Designing a minibinder against a lactoylglutathione lyase relative

The target is a putative enzyme related to lactoylglutathione lyase, from Micrococcales.

Target sequence: MSAQISYWILYVADTARAVDFFGPVMGWTFSEPGSAGGNHVLESDPWGSIAPLPPGQEPSRAVAAAFAPDDVDAALAQVRKCGGTVVSDQSGDDFYGRWAECIDDQSTHFALFAPAAGVK

Starting binder sequence: GPEEEEAFKAFIRNLEAQVLSLYEKYKSPEVDAAIQEYIKNHKKGQELWKAIMEGKLDEILEDPGFSLTKIAQFLLNLIFLIKKVAAAQ

Predicted structure:
């Protein structure tokens, strides 16, 4: 038996910078920061947030989250505009879809995904 | 490196858990038909689905003939597919 995913958290070095980065990249809007300093992502389902890394922790160098923006090309353009890096971009696969690996302006590793055309 | 690879395998296992949860929740002839249509002409996709259904994905994660990134993409496609079919019900 499998548990359901009910909530996700993206840990970042500075949440205000992450709001400025992920807002344009993903088309997200955010709640005001909570008492713990995190920002809820208003568009996500399941619900999730951007939260500050615990003191003394560095961002993981592994991709731990993949997000599916409506337009991956537009999102990649925003990654570059906002000071991020596009590490790789596996464009165009009829079965696997699209996968691009990115780093934000704070060494946060993430992926952008689009499903295969027949799956959409 | 090896630490990043193990973290990515953990990400893949979380994706598999989500697929299994959605499949159990929305299992129907329509979901089964959609999955079979998706994989019908893709041998590695058929192997991956079989491994998921038999609880053997961990063996696939150690098989150098499979790309970890492609496994993640496959699982993400299944999540989208099951949700799409379920929403149409």
């Amino acid at each position: 038996m499998s548990a359901q995913i009910s909530y996700w958290i993206l840990y970042v070095a500075d949440t205000a910078r992450a709001v400025d980065f992920f807002g344009p990249v993903m088309g997200w809007t955010f709640s005001e920061p909570g008492s713990a300093g995190g920002n809820h992502v208003l568009e996500s389902d399941p619900w999730g947030s951007i939260a500050p890394l615990p003191p003394g922790q560095e961002p993981s160098r592994a991709v731990a989250a993949a997000f599916a923006p409506d337009d991956v090309d537009a999102a990649l353009a925003q990654v570059r505009k906002c000071g991020g890096t596009v590490v790789s971009d596996q464009s165009g696969d009829d079965f696997y879809g699209r996968w691009a690996e990115c780093i934000d302006d704070q060494s946060t590793h993430f992926a952008l995904f689009a499903p295969a055309a027949g799956v959409k | 490196g090896p630490e990043e690879e193990e973290a990515f395998k953990a990400f893949i296992r979380n994706l598999e858990a989500q697929v299994l949860s959605l499949y159990e929740k929305y299992k129907s002839p329509e979901v089964d038909a959609a999955i079979q249509e998706y994989i019908k002409n893709h041998k590695k996709g058929q192997e991956l689905w079989k491994a998921i259904m038999e609880g053997k994905l961990d063996e696939i994660l150690e098989d150098p003939g499979f790309s970890l990134t492609k496994i993640a993409q496959f699982l993400l496609n299944l999540i989208f597919l099951i949700k799409k079919v379920a929403a149409a019900q």

All structures and effects on binding described here are computed predictions, not laboratory measurements.

1. What does Q73F, in the binder's fifth helix, do to the starting design? The variant is expected to be a much weaker binder. The glutamine hydrogen-bonds to the backbone of target Y96 and lies against Y96, W99 and F113. Phenylalanine still meets Y96 and W99 but loses F113 and cannot make that bond, a likely reason for the drop. Binder E4 and F8 lose contacts too.

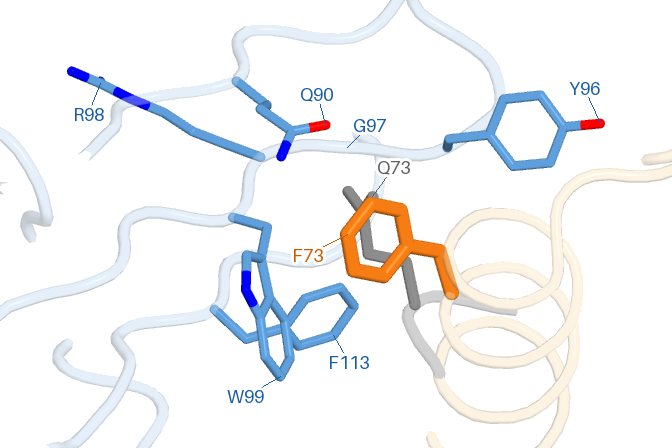
Q73F, with the old side chain gray, the new one orange, and target residues including Y96, W99 and F113 blue. Throughout, dashed lines are the polar contacts of just the one model drawn; a bond that most other predictions lack is treated as absent in the text.

2. How does G45V, in the binder's third helix, compare? Predicted binding is about the same, and the starting design remains the current lead. Valine rests on target F95, which glycine only grazes, but binder I39, H42 and K84 each lose an interaction, perhaps cancelling the gain.

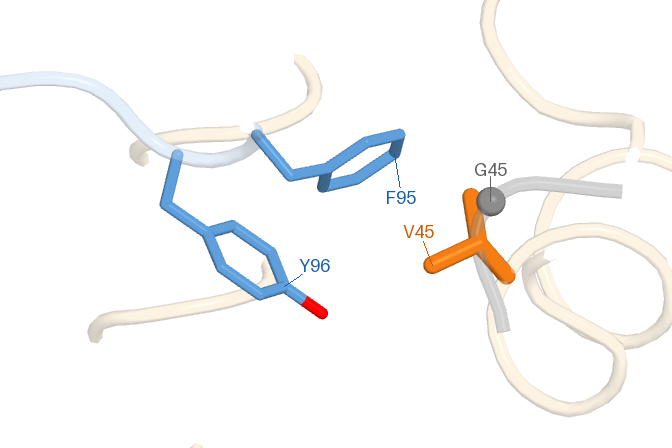
G45V beside target F95 and Y96.

3. What comes of S21M/H42M, in the binder's first helix and a loop? The pair is disfavored by the calculation. Serine sits against target Q4, whereas the longer methionine only brushes S2 and Q4. Histidine touches both target F95 and Y96, and its replacement keeps just F95. Either substitution could be responsible.

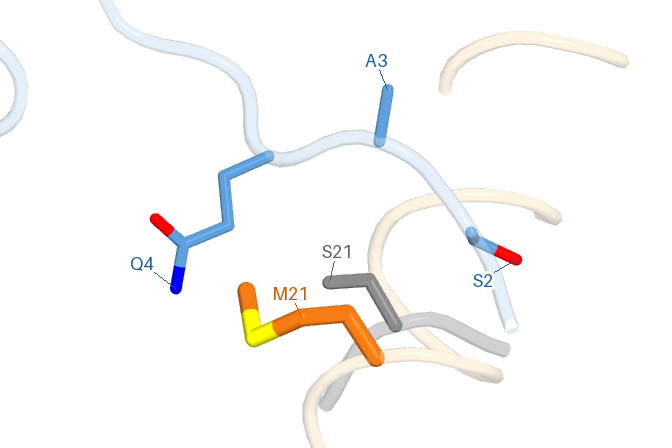
S21M near target S2, A3 and Q4.

4. How does A17F/N77Q, in the first and fifth helices, fare? It is a poorer predicted binder. The new ring settles on target A3, which alanine hardly reaches. Glutamine retains asparagine's hydrogen bonds to the backbone of target Y96 and A116 and touches more residues, including F113. These added contacts leave the decline unexplained.

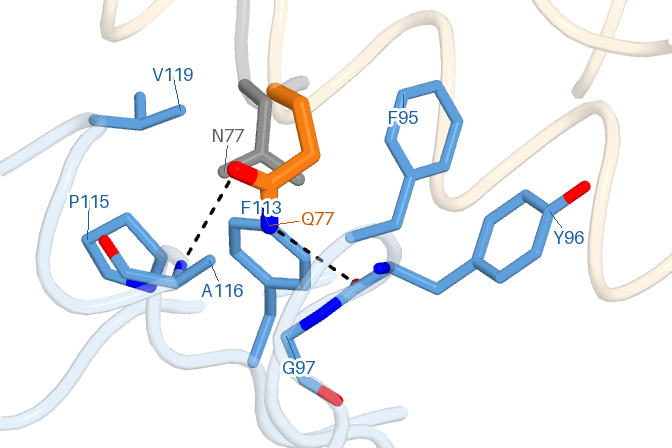
N77Q among target Y96, F113, P115, A116 and V119.

5. What if the first helix carries F11L/Q18N? By the model, this design is less likely to bind. Binder F11 lies against target A64, A65 and W99, while leucine finds no lasting contact. Asparagine at binder position 18 still meets target I5, so the missing aromatic ring is the likelier cause, though the pairing prevents certainty.

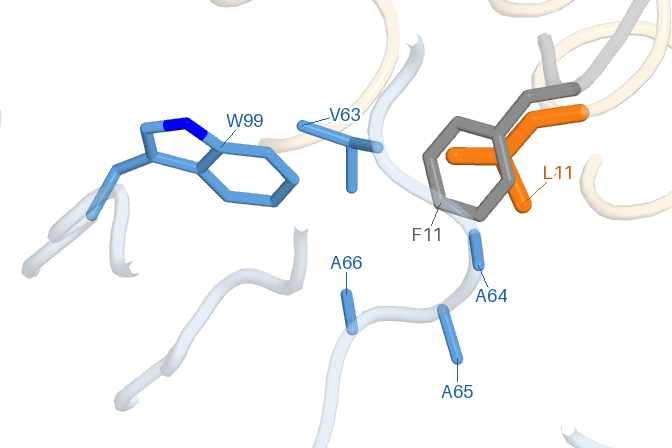
F11L facing target A64, A65 and W99.

6. And what of F8A/F11V, in the same helix? The result is inferior by the score. Binder F8 reaches target V63 and W99, and F11 reaches A64, A65 and W99. Neither replacement holds a stable contact, which suggests that small side chains cannot span the gap to this nonpolar patch.

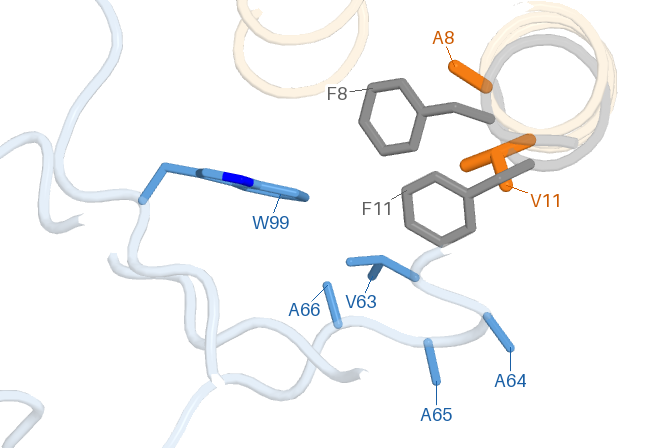
F8A and F11V opposite target V63, A64, A65 and W99.

7. What follows from F11Y/F74Q, in the first and fifth helices? This design is expected to be a stronger binder and becomes the current lead, with both substitutions carried forward. Tyrosine stays on target A65 and gives up A64 and W99, but hydrogen-bonds to the A66 backbone, presumably through its hydroxyl. Binder Q74 touches target Y96 as well as the original F95, and binder N77 gains a bond to the F95 backbone. The new bonds may outweigh the packing lost by binder I39, H42 and L76, though this trial cannot divide the credit.

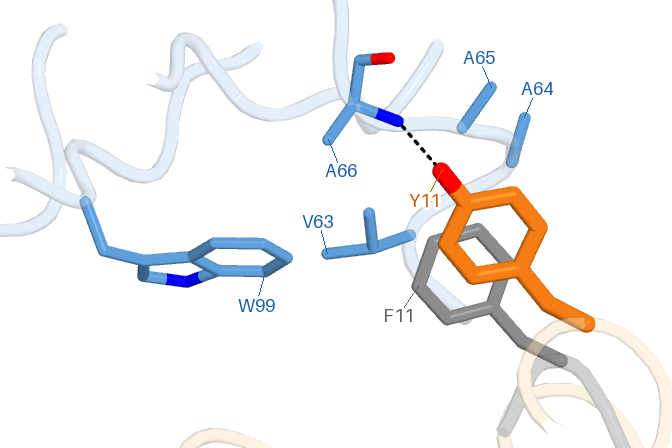
F11Y alongside target A64, A65, A66 and W99.

8. Where does T69I/Q73R, in the fifth helix, stand against the current lead? The calculation disfavors it. Isoleucine rests on target W99 as threonine does. Arginine preserves glutamine's contacts and adds hydrogen bonds to target Q90 and the G97 backbone, while binder A72 slips off W99. The contacts offer no clear explanation, although confining a long, charged side chain may carry a cost.

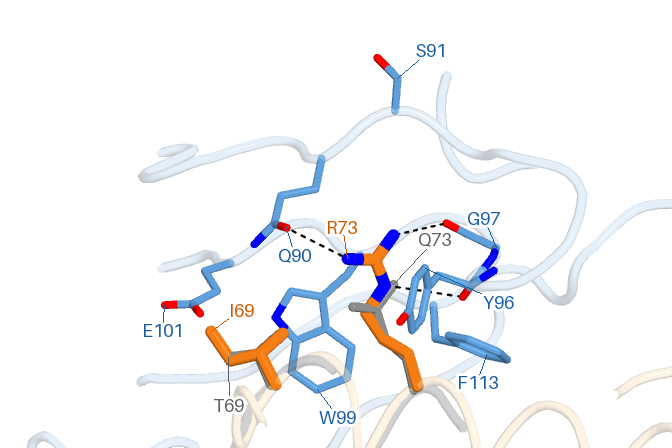
T69I and Q73R with target Q90, Y96, G97, W99 and F113.

9. What is the effect of A7E, in the first helix? It gives a better predicted binder and is kept in the current lead. Alanine scarcely reaches target A62, whereas glutamate lies against it and hydrogen-bonds to target S60. A longer side chain ending in a hydrogen-bond acceptor appears to suit this loop.

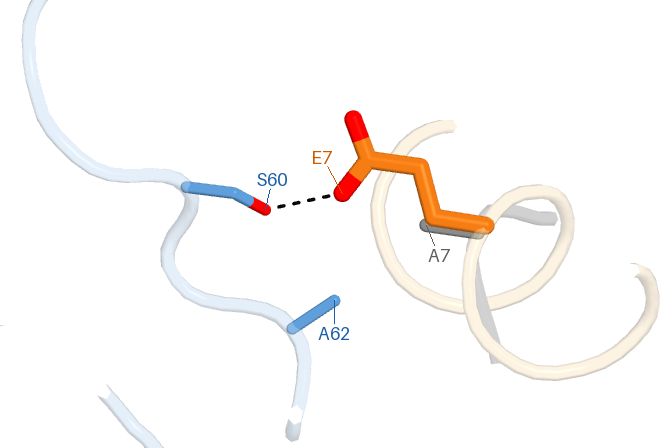
A7E next to target S60 and A62.

10. How does the design respond to A72L, in the fifth helix? It becomes far less likely to bind, by the model. Both alanine and leucine touch target W99, but with leucine, binder E7, F8 and N77 lose their packing against target A62, V63 and F113, respectively. The extra bulk may wedge the surfaces apart.

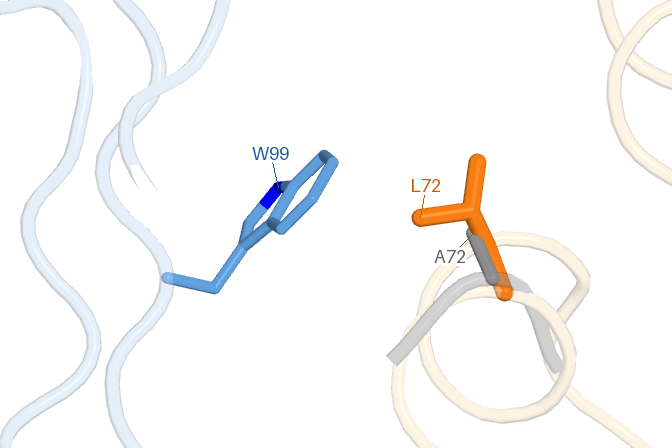
A72L beside target W99.

11. What happens with Y38S/L76K, in the second and fifth helices? The variant is far inferior by the score. In the current lead, binder Y38 bonds to the backbone of target F95 and touches F95 and V119, while binder L76 meets target F113. The variant cannot be placed reliably, so its contacts are unknown. Removing the ring and putting a charge beside a hydrophobic surface are both plausible penalties.

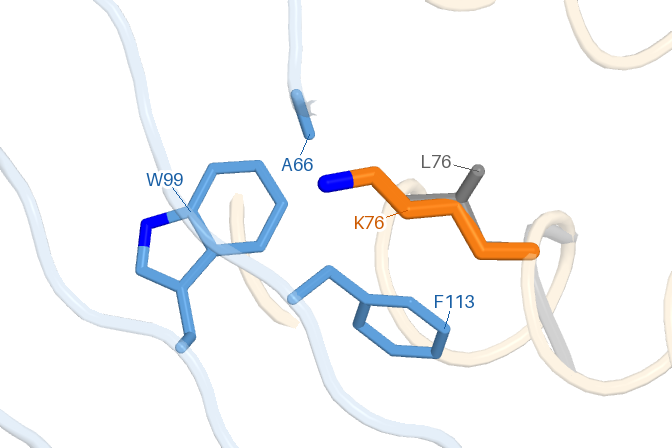
L76K, with the variant laid onto the earlier design's pose, near target A66, W99 and F113.

12. What does Y11M/K70Q, in the first and fifth helices, bring? A much weaker binder is expected. Methionine only skims target V63 and W99, giving up tyrosine's contact with A65 and its bond to the A66 backbone. Glutamine still lies on target Y96 as lysine does, so suspicion falls mainly on binder position 11.

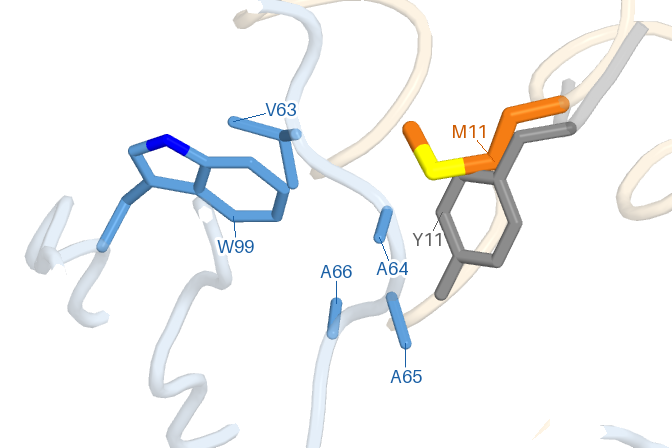
Y11M with target V63, A65, A66 and W99.

13. How does F8Y/L81M, in those same helices, turn out? It is strongly disfavored by the calculation. Phenylalanine nestles against target V63 and W99, but tyrosine makes only glancing contact with W99 and E101, possibly because its hydroxyl fits poorly there. Methionine engages target V119 more fully than leucine does, although its separate effect is unknown.

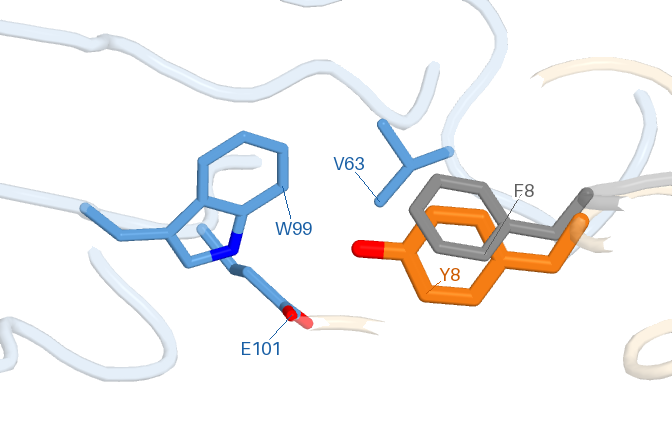
F8Y near target V63, W99 and E101.

14. What if the fifth helix takes K70L/F80L? Predicted binding is much poorer. Binder position 70 keeps its contact with target Y96. Binder F80 spans target A68, F113 and P115, whereas leucine reaches only P115, and binder N77 also loses F113. Reduced cover of this hydrophobic patch is a reasonable explanation, though losing the lysine may matter too.

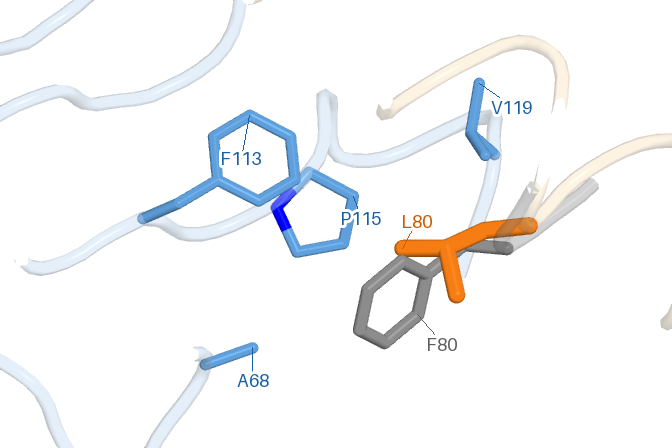
F80L among target A68, F113, P115 and V119.

15. What results from F8W/Q74M, in the first and fifth helices? By the model, the design is much less likely to bind. Tryptophan adds target A62 to phenylalanine's V63 and W99, and methionine keeps glutamine's contacts with target F95 and Y96. Binder E3 also gains a salt bridge to target R61. However, binder Q73 loses its bond to the target Y96 backbone, and binder E4 and A72 lose packing, so the pair may unsettle the fit nearby.

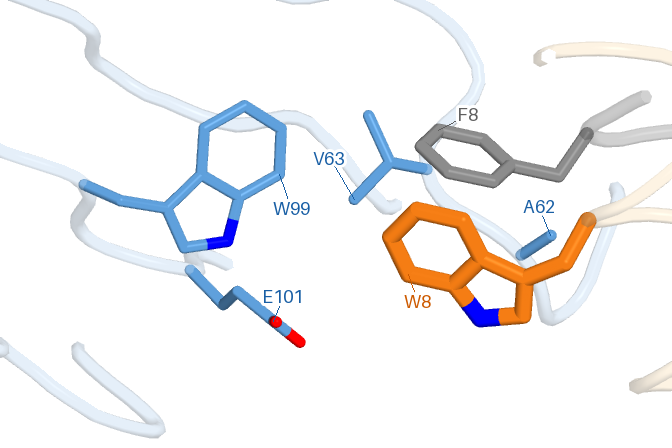
F8W facing target A62, V63, W99 and E101.

16. What does Y11F, in the first helix, change? It yields a poorer predicted binder than the current lead. Phenylalanine regains target A64 and W99 but forfeits the hydrogen bond to the A66 backbone. Because only the hydroxyl is removed, this trial supports a benefit from tyrosine itself, probably through that bond.

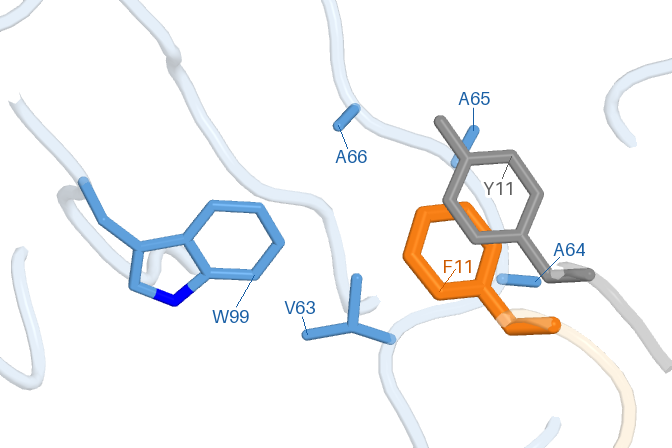
Y11F alongside target A64, A65, A66 and W99.

The best design overall comes from trial 9. It carries A7E/F11Y/F74Q, has a confidently predicted interface, and is expected to be a much stronger binder than the starting design.

Final binder sequence: GPEEEEEFKAYIRNLEAQVLSLYEKYKSPEVDAAIQEYIKNHKKGQELWKAIMEGKLDEILEDPGFSLTKIAQQLLNLIFLIKKVAAAQ

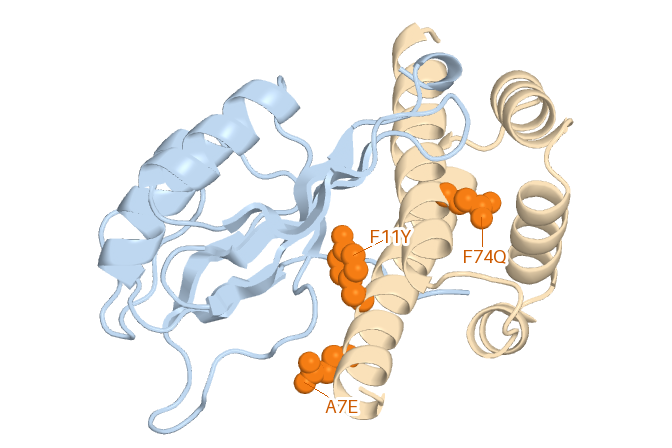
The final complex, with the target pale blue, the binder pale orange, and side chains that differ from the start as orange spheres.

The predictions favor a binder that covers the target's nonpolar surface while hydrogen-bonding to its backbone. On the binder's first helix, that means glutamate at 7 for target S60, phenylalanine at 8 for target V63 and W99, and tyrosine at 11 for target A65 and A66. On the fifth helix, they favor a small residue at 72 beside target W99, and the amides Q73 and N77 for the backbone around target Y96. Hydrophobic binder L76 and F80 cover target F113, while binder Y38 and Q74 meet target F95, although these positions, like 8 and 77, are varied only in pairs.

The predictions argue against leucine's bulk at binder position 72 and against exchanging the amide at 73 for a nonpolar ring. Paired substitutions also caution against shrinking the aromatics at 8, 11, 38 and 80, enlarging F8 or N77, and placing a positive charge at 73 or 76. Extra contacts alone are a poor guide, especially when they displace those already in place.